Biochemist: This site on a ketosteroid isomerase homolog from Pseudomonadota mixes aromatic and aliphatic side chains with charged ones. How does a nanobody cover the oily parts without stranding a charge away from water?

The target is MNIEIIHLTSQWDKSVANCDSGSLAKDYIENVEVFDIGTQLVGCEKYKALWNSCFPYFGKSPKVSRRKVKLYAGNDLAFMHFYSKVSGSKIANPDEQPWCRTTVCFQKLSGEWFVVHEHVSMPIDFEKGVPALIMGEP

The starting nanobody, numbered sequentially rather than by an antibody scheme, is EVQLVESGGGLVQAGESLRLSCAASGSTLQILYMGWYRQPPGKQREGVAAISNSDRTYYAESVKGRFAISKANAKNTVYLQMNSLRPEDTAVYYCKVLFAYFLYWGQGTQVTVSS

The two are predicted to dock like this:
């Protein structure tokens, strides 16, 4: 288990809990590419803007929950995938909220690990054309 | 704060029509889909109809041909036109929306269909 990536992930969760988009993006490369559920974006400024638009809906001290975390790390490349959910004081019925599927890709640059790509998705029911929500324990 | 306001419920006779509306407010986030669920007396909540951001629609078999879902994007509002109502359509009807990552439910509106 790569201790540096675990620490980076823990610090990311703390930044979410503090609703601090600047700290949250500190380990992202400037031109990071993010594929999100409803959009795609390039760059730390757009990534911070996305999180700033979300924070008012979480409430105080939002918490990141993860399930089935898998980390694959080489010397200078790594990726991690999991099911994820954010909770907070303004999120009603937290047990009724769906899981997202998340992959985070890392590159070690000049001795330090950075996020170079993040992908967040929900599955689609092709016949109905709506999300096939992941409910309960994945 | 995100709020969902349902309206249009009431008491009607079998064969009549009702139009439900659900207005979503308090969010600038993209709505990924909107839908209607219902809870008949003494039964579990069940899906009725849904509409995606790309205007794809879904209907439960029990309501196909009788109900029509639509939306007004400028108003963040979803509608359920319910025609040829039957006593078994009696239920509390709930609006559900997906804003980015989160599901929100309305408070519900009662629809009662008498024979």
């Amino acid at each position: 288990m790569n201790i540096e990536i675990i620490h980076l992930t823990s610090q990311w969760d703390k930044s979410v809990a503090n609703c601090d988009s600047g700290s949250l993006a500190k380990d992202y490369i400037e031109n990071v590419e993010v594929f999100d559920i409803g959009t795609q974006l390039v760059g730390c400024e757009k990534y911070k803007a996305l999180w700033n638009s979300c924070f008012p809906y979480f409430g105080k001290s939002p918490k990141v929950s993860r399930r089935k975390v898998k980390l694959y790390a080489g010397n200078d490349l790594a990726f991690m995938h999991f099911y994820s959910k954010v909770s907070g004081s303004k999120i009603a019925n937290p047990d009724e909220q769906p899981w997202c599927r998340t992959t985070v890709c890392f590159q070690k640059l000049s001795g330090e690990w950075f996020v170079v790509h993040e992908h967040v998705s929900m599955p689609i029911d092709f016949e109905k054309g709506v999300p096939a929500l992941i409910m309960g324990e994945p | 704060e995100v709020q969902l306001v349902e309206s249009g419920g009431g008491l009607v006779q079998a064969g009549e029509s009702l139009r439900l509306s659900c207005a979503a407010s308090g969010s600038t986030l993209q709505i990924l889909y909107m839908g209607w669920y219902r809870q008949p007396p003494g039964k579990q909540r069940e899906g009725v109809a849904a509409i995606s951001n790309s205007d794809r629609t879904y209907y439960a078999e029990s309501v196909k041909g009788r109900f029509a879902i639509s939306k007004a994007n400028a108003k963040n509002t979803v509608y359920l036109q319910m025609n040829s109502l039957r006593p078994e359509d009696t239920a509390v009807y709930y609006c559900k929306v997906l804003f980015a990552y989160f599901l929100y439910w309305g408070q519900g509106t009662q629809v009662t269909v008498s024979s």

Structural biologist: Every structure and outcome here is a computed prediction, untested by experiment. Initially, the binder's CDR1 lies against target Tyr57, CDR2 meets Lys128 and Gly129, and CDR3 reaches Asp36 and nearby hydrophobic residues.

Biochemist: What does G26S+Y33V+Y58Q do to the binder?

Structural biologist: It ranks lower, with no reliable pose. Originally, Gly26 makes a backbone hydrogen bond to target Tyr57, while Tyr33 and Tyr58 rest on target Pro131 and Lys128. Losing two rings may cost surface, but the mutations can't be separated.

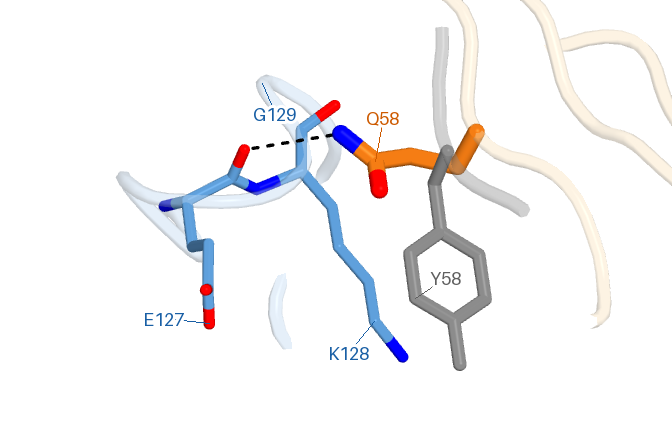
Y58Q near target Glu127, Lys128 and Gly129, with the old side chain gray, the new orange and target residues blue. These views use one predicted model apiece and draw its polar contacts as dashes; the text goes by what most predictions agree on, which may be fewer bonds.

Biochemist: And S27R+L29N+L103G?

Structural biologist: Predicted affinity decreases, and the placement is uncertain. Binder Ser27 and Leu29 originally touch target Tyr57, and Leu103 covers target Pro98, Leu133 and Met135. Giving up both leucines plausibly removes hydrophobic packing.

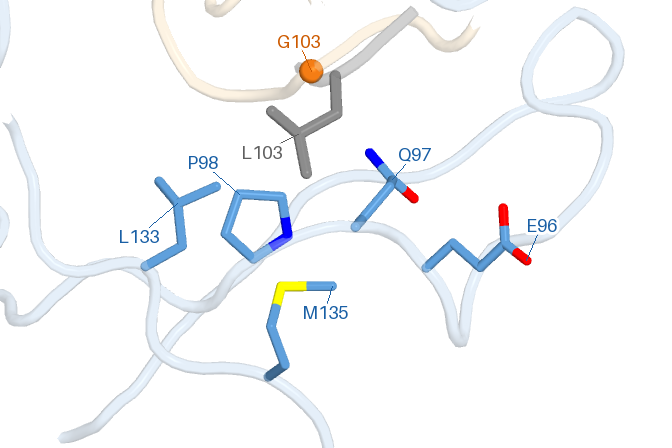
L103G beside target Gln97, Pro98, Leu133 and Met135.

Biochemist: What about L98W+L103P in CDR3?

Structural biologist: This ranks below the start, without a dependable pose. Tryptophan may crowd target Met122 and Pro131, where Leu98 sits. Proline lacks an amide hydrogen, which could disrupt Leu103's backbone bond to target Gln97.

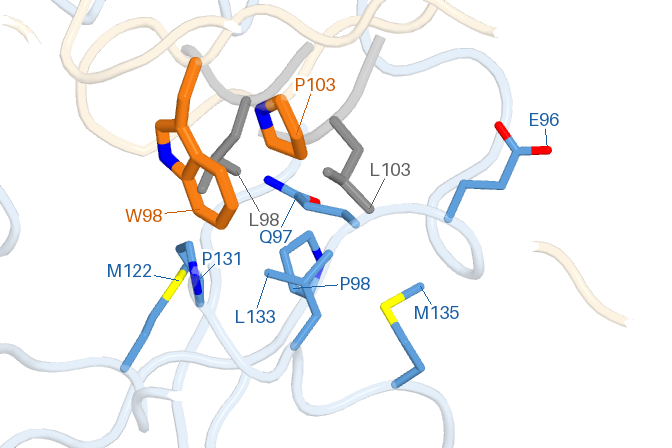
L98W+L103P with target Gln97, Pro98, Met122 and Pro131.

Biochemist: How does A50L+Y58I+K96L fare?

Structural biologist: Predicted affinity decreases, and no convincing complex forms. Binder Ala50 and Lys96 only graze target Val130 and Leu133 at the start. The new leucines might not fit, or isoleucine might cover target Lys128 less well than tyrosine.

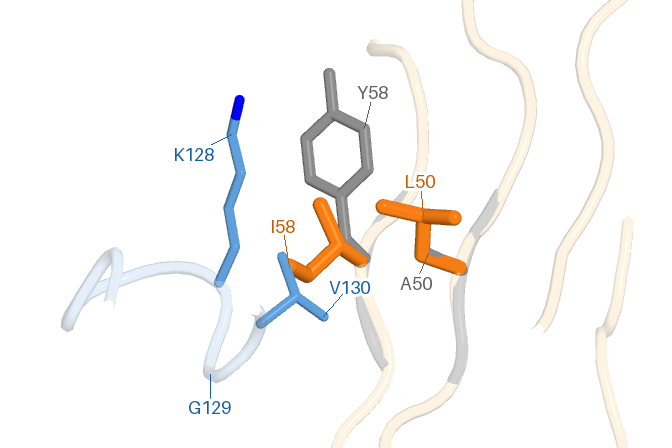
Y58I and A50L, overlaid on the earlier pose, near target Lys128, Gly129 and Val130.

Biochemist: And Y33I+L103N?

Structural biologist: It ranks lower, its orientation unresolved, so the start remains the current lead. The ring on target Pro131 is gone, and a polar amide replaces the leucine on target Pro98 and Leu133. Either could be responsible.

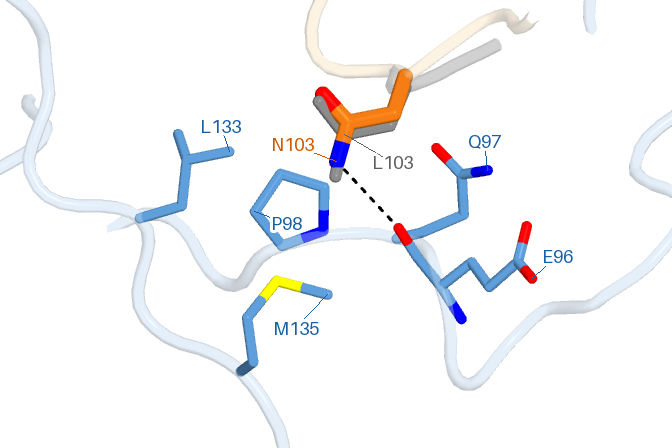
L103N near target Gln97, Pro98 and Leu133.

Biochemist: What happens with Q30P+T57I?

Structural biologist: The rank is essentially unchanged, and neither mutation is kept. Binder Gln30 and Thr57 merely brush target Gly38 and Lys128, and their replacements make no lasting contact. Some packing by binder Leu29, Leu32 and Leu98 also disappears, at little apparent cost.

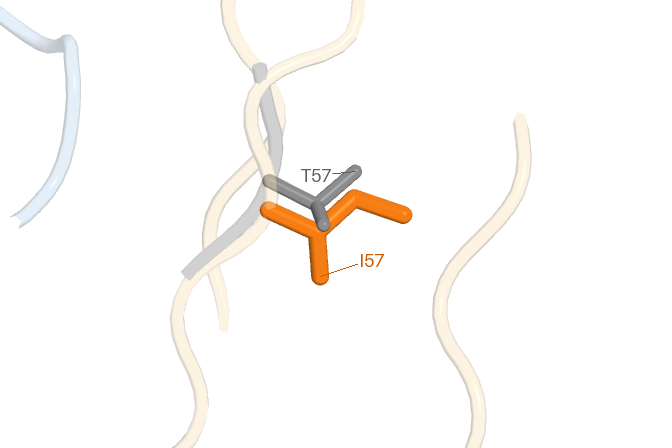
T57I, with no target residue close enough to draw.

Biochemist: What of Y33F+Y101L?

Structural biologist: Predicted affinity decreases, leaving no trustworthy pose. Binder Tyr33 loses only its hydroxyl beside target Pro131. Tyr101 hydrogen-bonds to target Asp36, which leucine's side chain cannot do, so an unpartnered carboxylate is one possible cause.

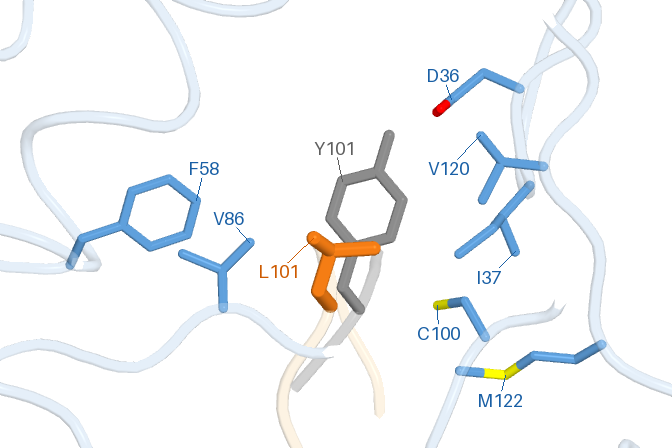
Y101L among target Asp36, Ile37, Cys100 and Val120.

Biochemist: And A100W?

Structural biologist: Predicted affinity increases, making this the current lead. Binder Ala100 has no stable contact, whereas tryptophan lies across target Asp36, Ile37, Gly38 and Thr39. That added surface seems to outweigh lost contacts with target Val86 and Met135.

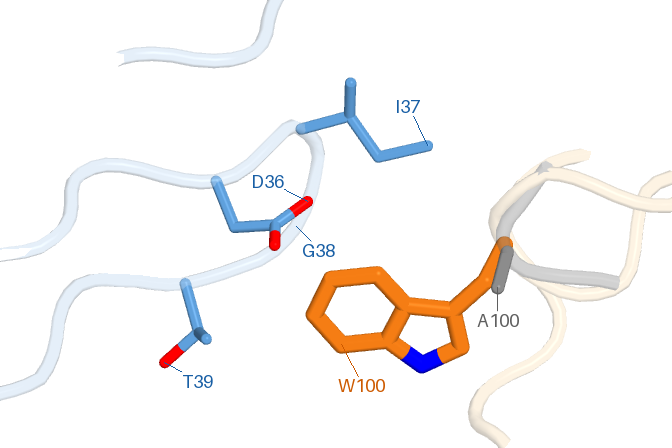
A100W with target Asp36, Ile37, Gly38 and Thr39.

Biochemist: On that background, what does Y58W+Y101R do?

Structural biologist: It ranks higher, and both carry forward. Binder Trp58 keeps the contact with target Lys128. Arg101 turns tyrosine's hydrogen bond with target Asp36 into a salt bridge, while packing against target Ile37, Cys100 and Val120. Binder Trp100 now hydrogen-bonds to Asp36 too and reaches target Trp51, though Ser27 and Leu29 loosen from target Tyr57. Charge pairing is an attractive explanation, but neither mutation is isolated.

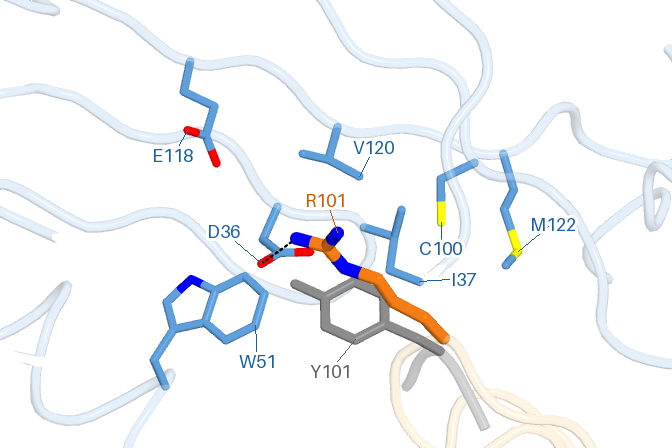
Y101R with target Asp36, Ile37, Cys100 and Val120.

Biochemist: What about W100G?

Structural biologist: Predicted affinity decreases sharply, so tryptophan stays. Its indole bonds to target Asp36 and nestles against Trp51, Cys54 and Phe58, apparently serving a charge and a hydrophobic patch at once. Glycine does neither, and may also loosen the loop.

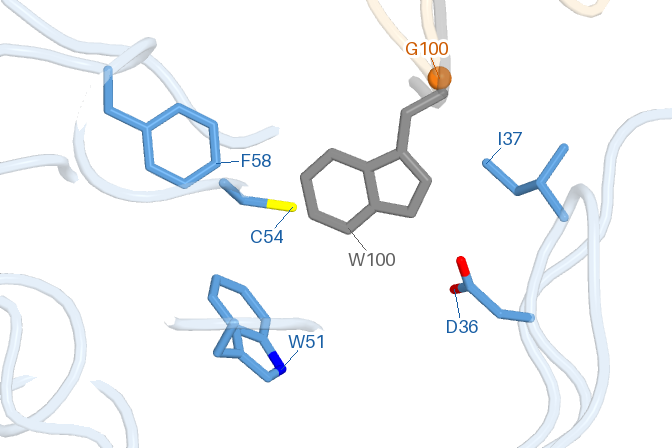
W100G near target Asp36, Trp51, Cys54 and Phe58.

Biochemist: And F102L?

Structural biologist: It ranks about level with the current lead and isn't adopted. Phenylalanine touches target Phe58, Val86 and Ile91, and leucine only Phe58, suggesting the ring is dispensable.

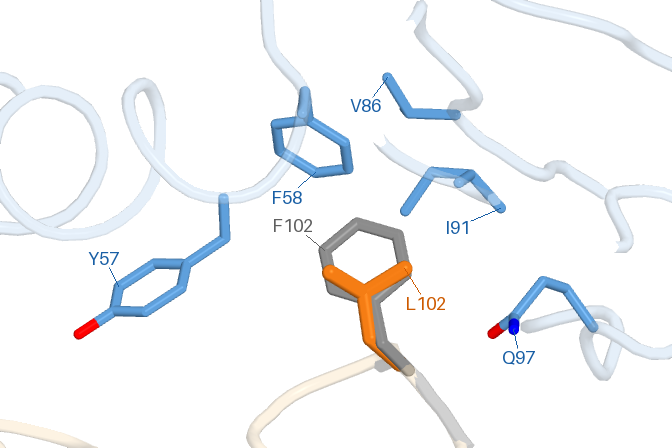
F102L beside target Phe58, Val86 and Ile91.

Biochemist: How about S27N+A50V+F102L?

Structural biologist: This variant ranks higher and becomes the current lead. Binder Asn27 sits more closely on target Tyr57 than serine does, Val50 skims target Lys128 and Val130, and Leu102 meets target Phe58 and Ile91. Since F102L alone is neutral, the gain probably involves one or both of the others.

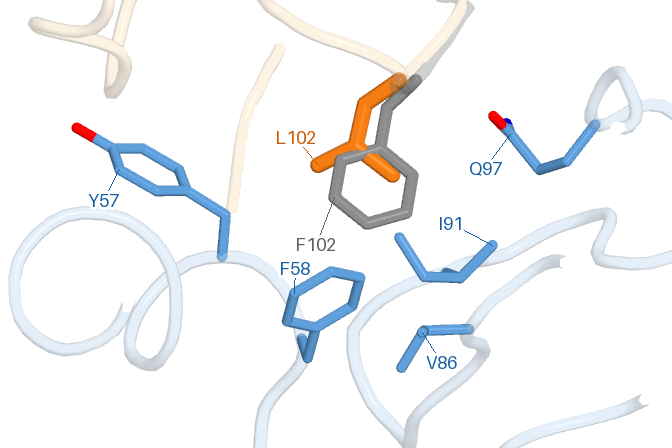
F102L in the combined variant, near target Phe58 and Ile91.

Biochemist: What does L32I do in CDR1?

Structural biologist: Predicted affinity increases, and isoleucine is kept. It retains leucine's contact with target Ile37 and adds Pro131, while binder Leu29 and Leu98 gain target Ser53 and Met122, respectively. Branching nearer the backbone may fit this gap better.

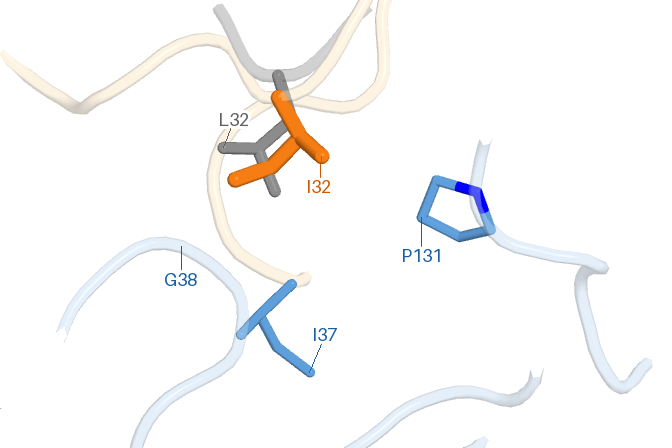
L32I with target Ile37, Gly38 and Pro131.

Biochemist: And L29M+F99A?

Structural biologist: The pair ranks higher and joins the current lead. Binder Met29 keeps target Cys54 and Tyr57 but releases Ser53, and Ala99 gives up phenylalanine's contact with Tyr57. These losses don't explain the gain.

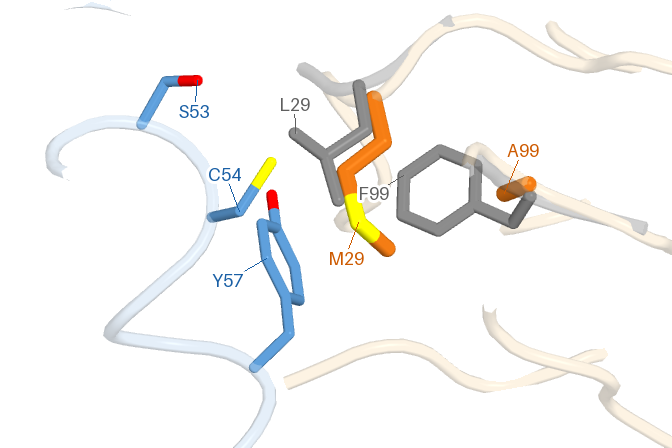
L29M+F99A near target Ser53, Cys54 and Tyr57.

Biochemist: What about R56S in CDR2?

Structural biologist: Predicted affinity holds about steady, and arginine stays. Serine loses the hydrogen bond to target Phe126's backbone and the contact with Gly129, so these probably contribute little.

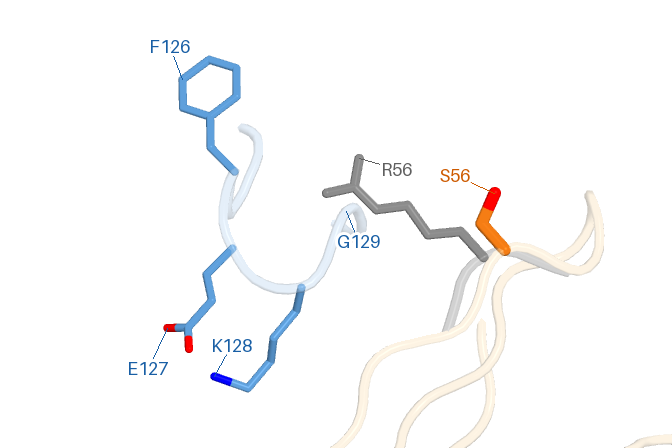
R56S near target Phe126, Lys128 and Gly129.

Biochemist: Which design is best overall?

Structural biologist: The one carrying S27N+L29M+L32I+A50V+Y58W+F99A+A100W+Y101R+F102L. It ranks far above the start, with a confidently predicted interface.

Its sequence is EVQLVESGGGLVQAGESLRLSCAASGNTMQIIYMGWYRQPPGKQREGVAVISNSDRTWYAESVKGRFAISKANAKNTVYLQMNSLRPEDTAVYYCKVLAWRLLYWGQGTQVTVSS

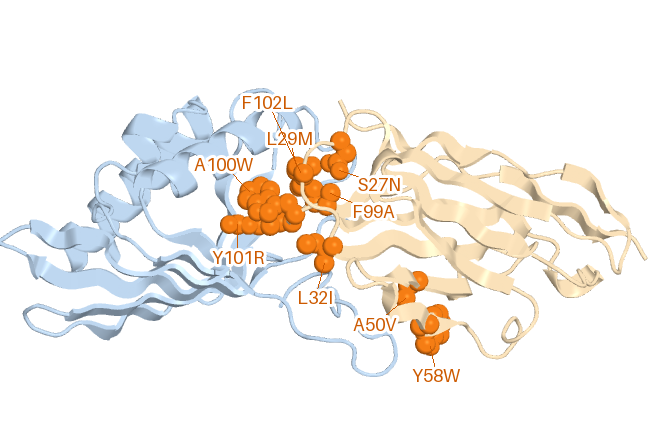
The final complex, target pale blue and binder pale orange, with side chains differing from the start as orange spheres.

Biochemist: So what does this target want?

Structural biologist: The predictions favor tryptophan at binder position 100, bonding to target Asp36 while covering Trp51, Cys54 and Phe58, and isoleucine at 32, bridging target Ile37 and Pro131. Less directly, they support arginine at 101 against Asp36, aromatics at 33 and 58 on target Pro131 and Lys128, leucines at 98 and 103, and a CDR1 backbone bonded to target Tyr57. Position 102 accepts leucine or phenylalanine, and 56 tolerates serine.

Above all, they argue against stripping the side chain from 100. Replacing Leu103 or Tyr33, or removing the hydrogen-bond donor at 101, also looks risky, though that evidence comes only from combined mutations.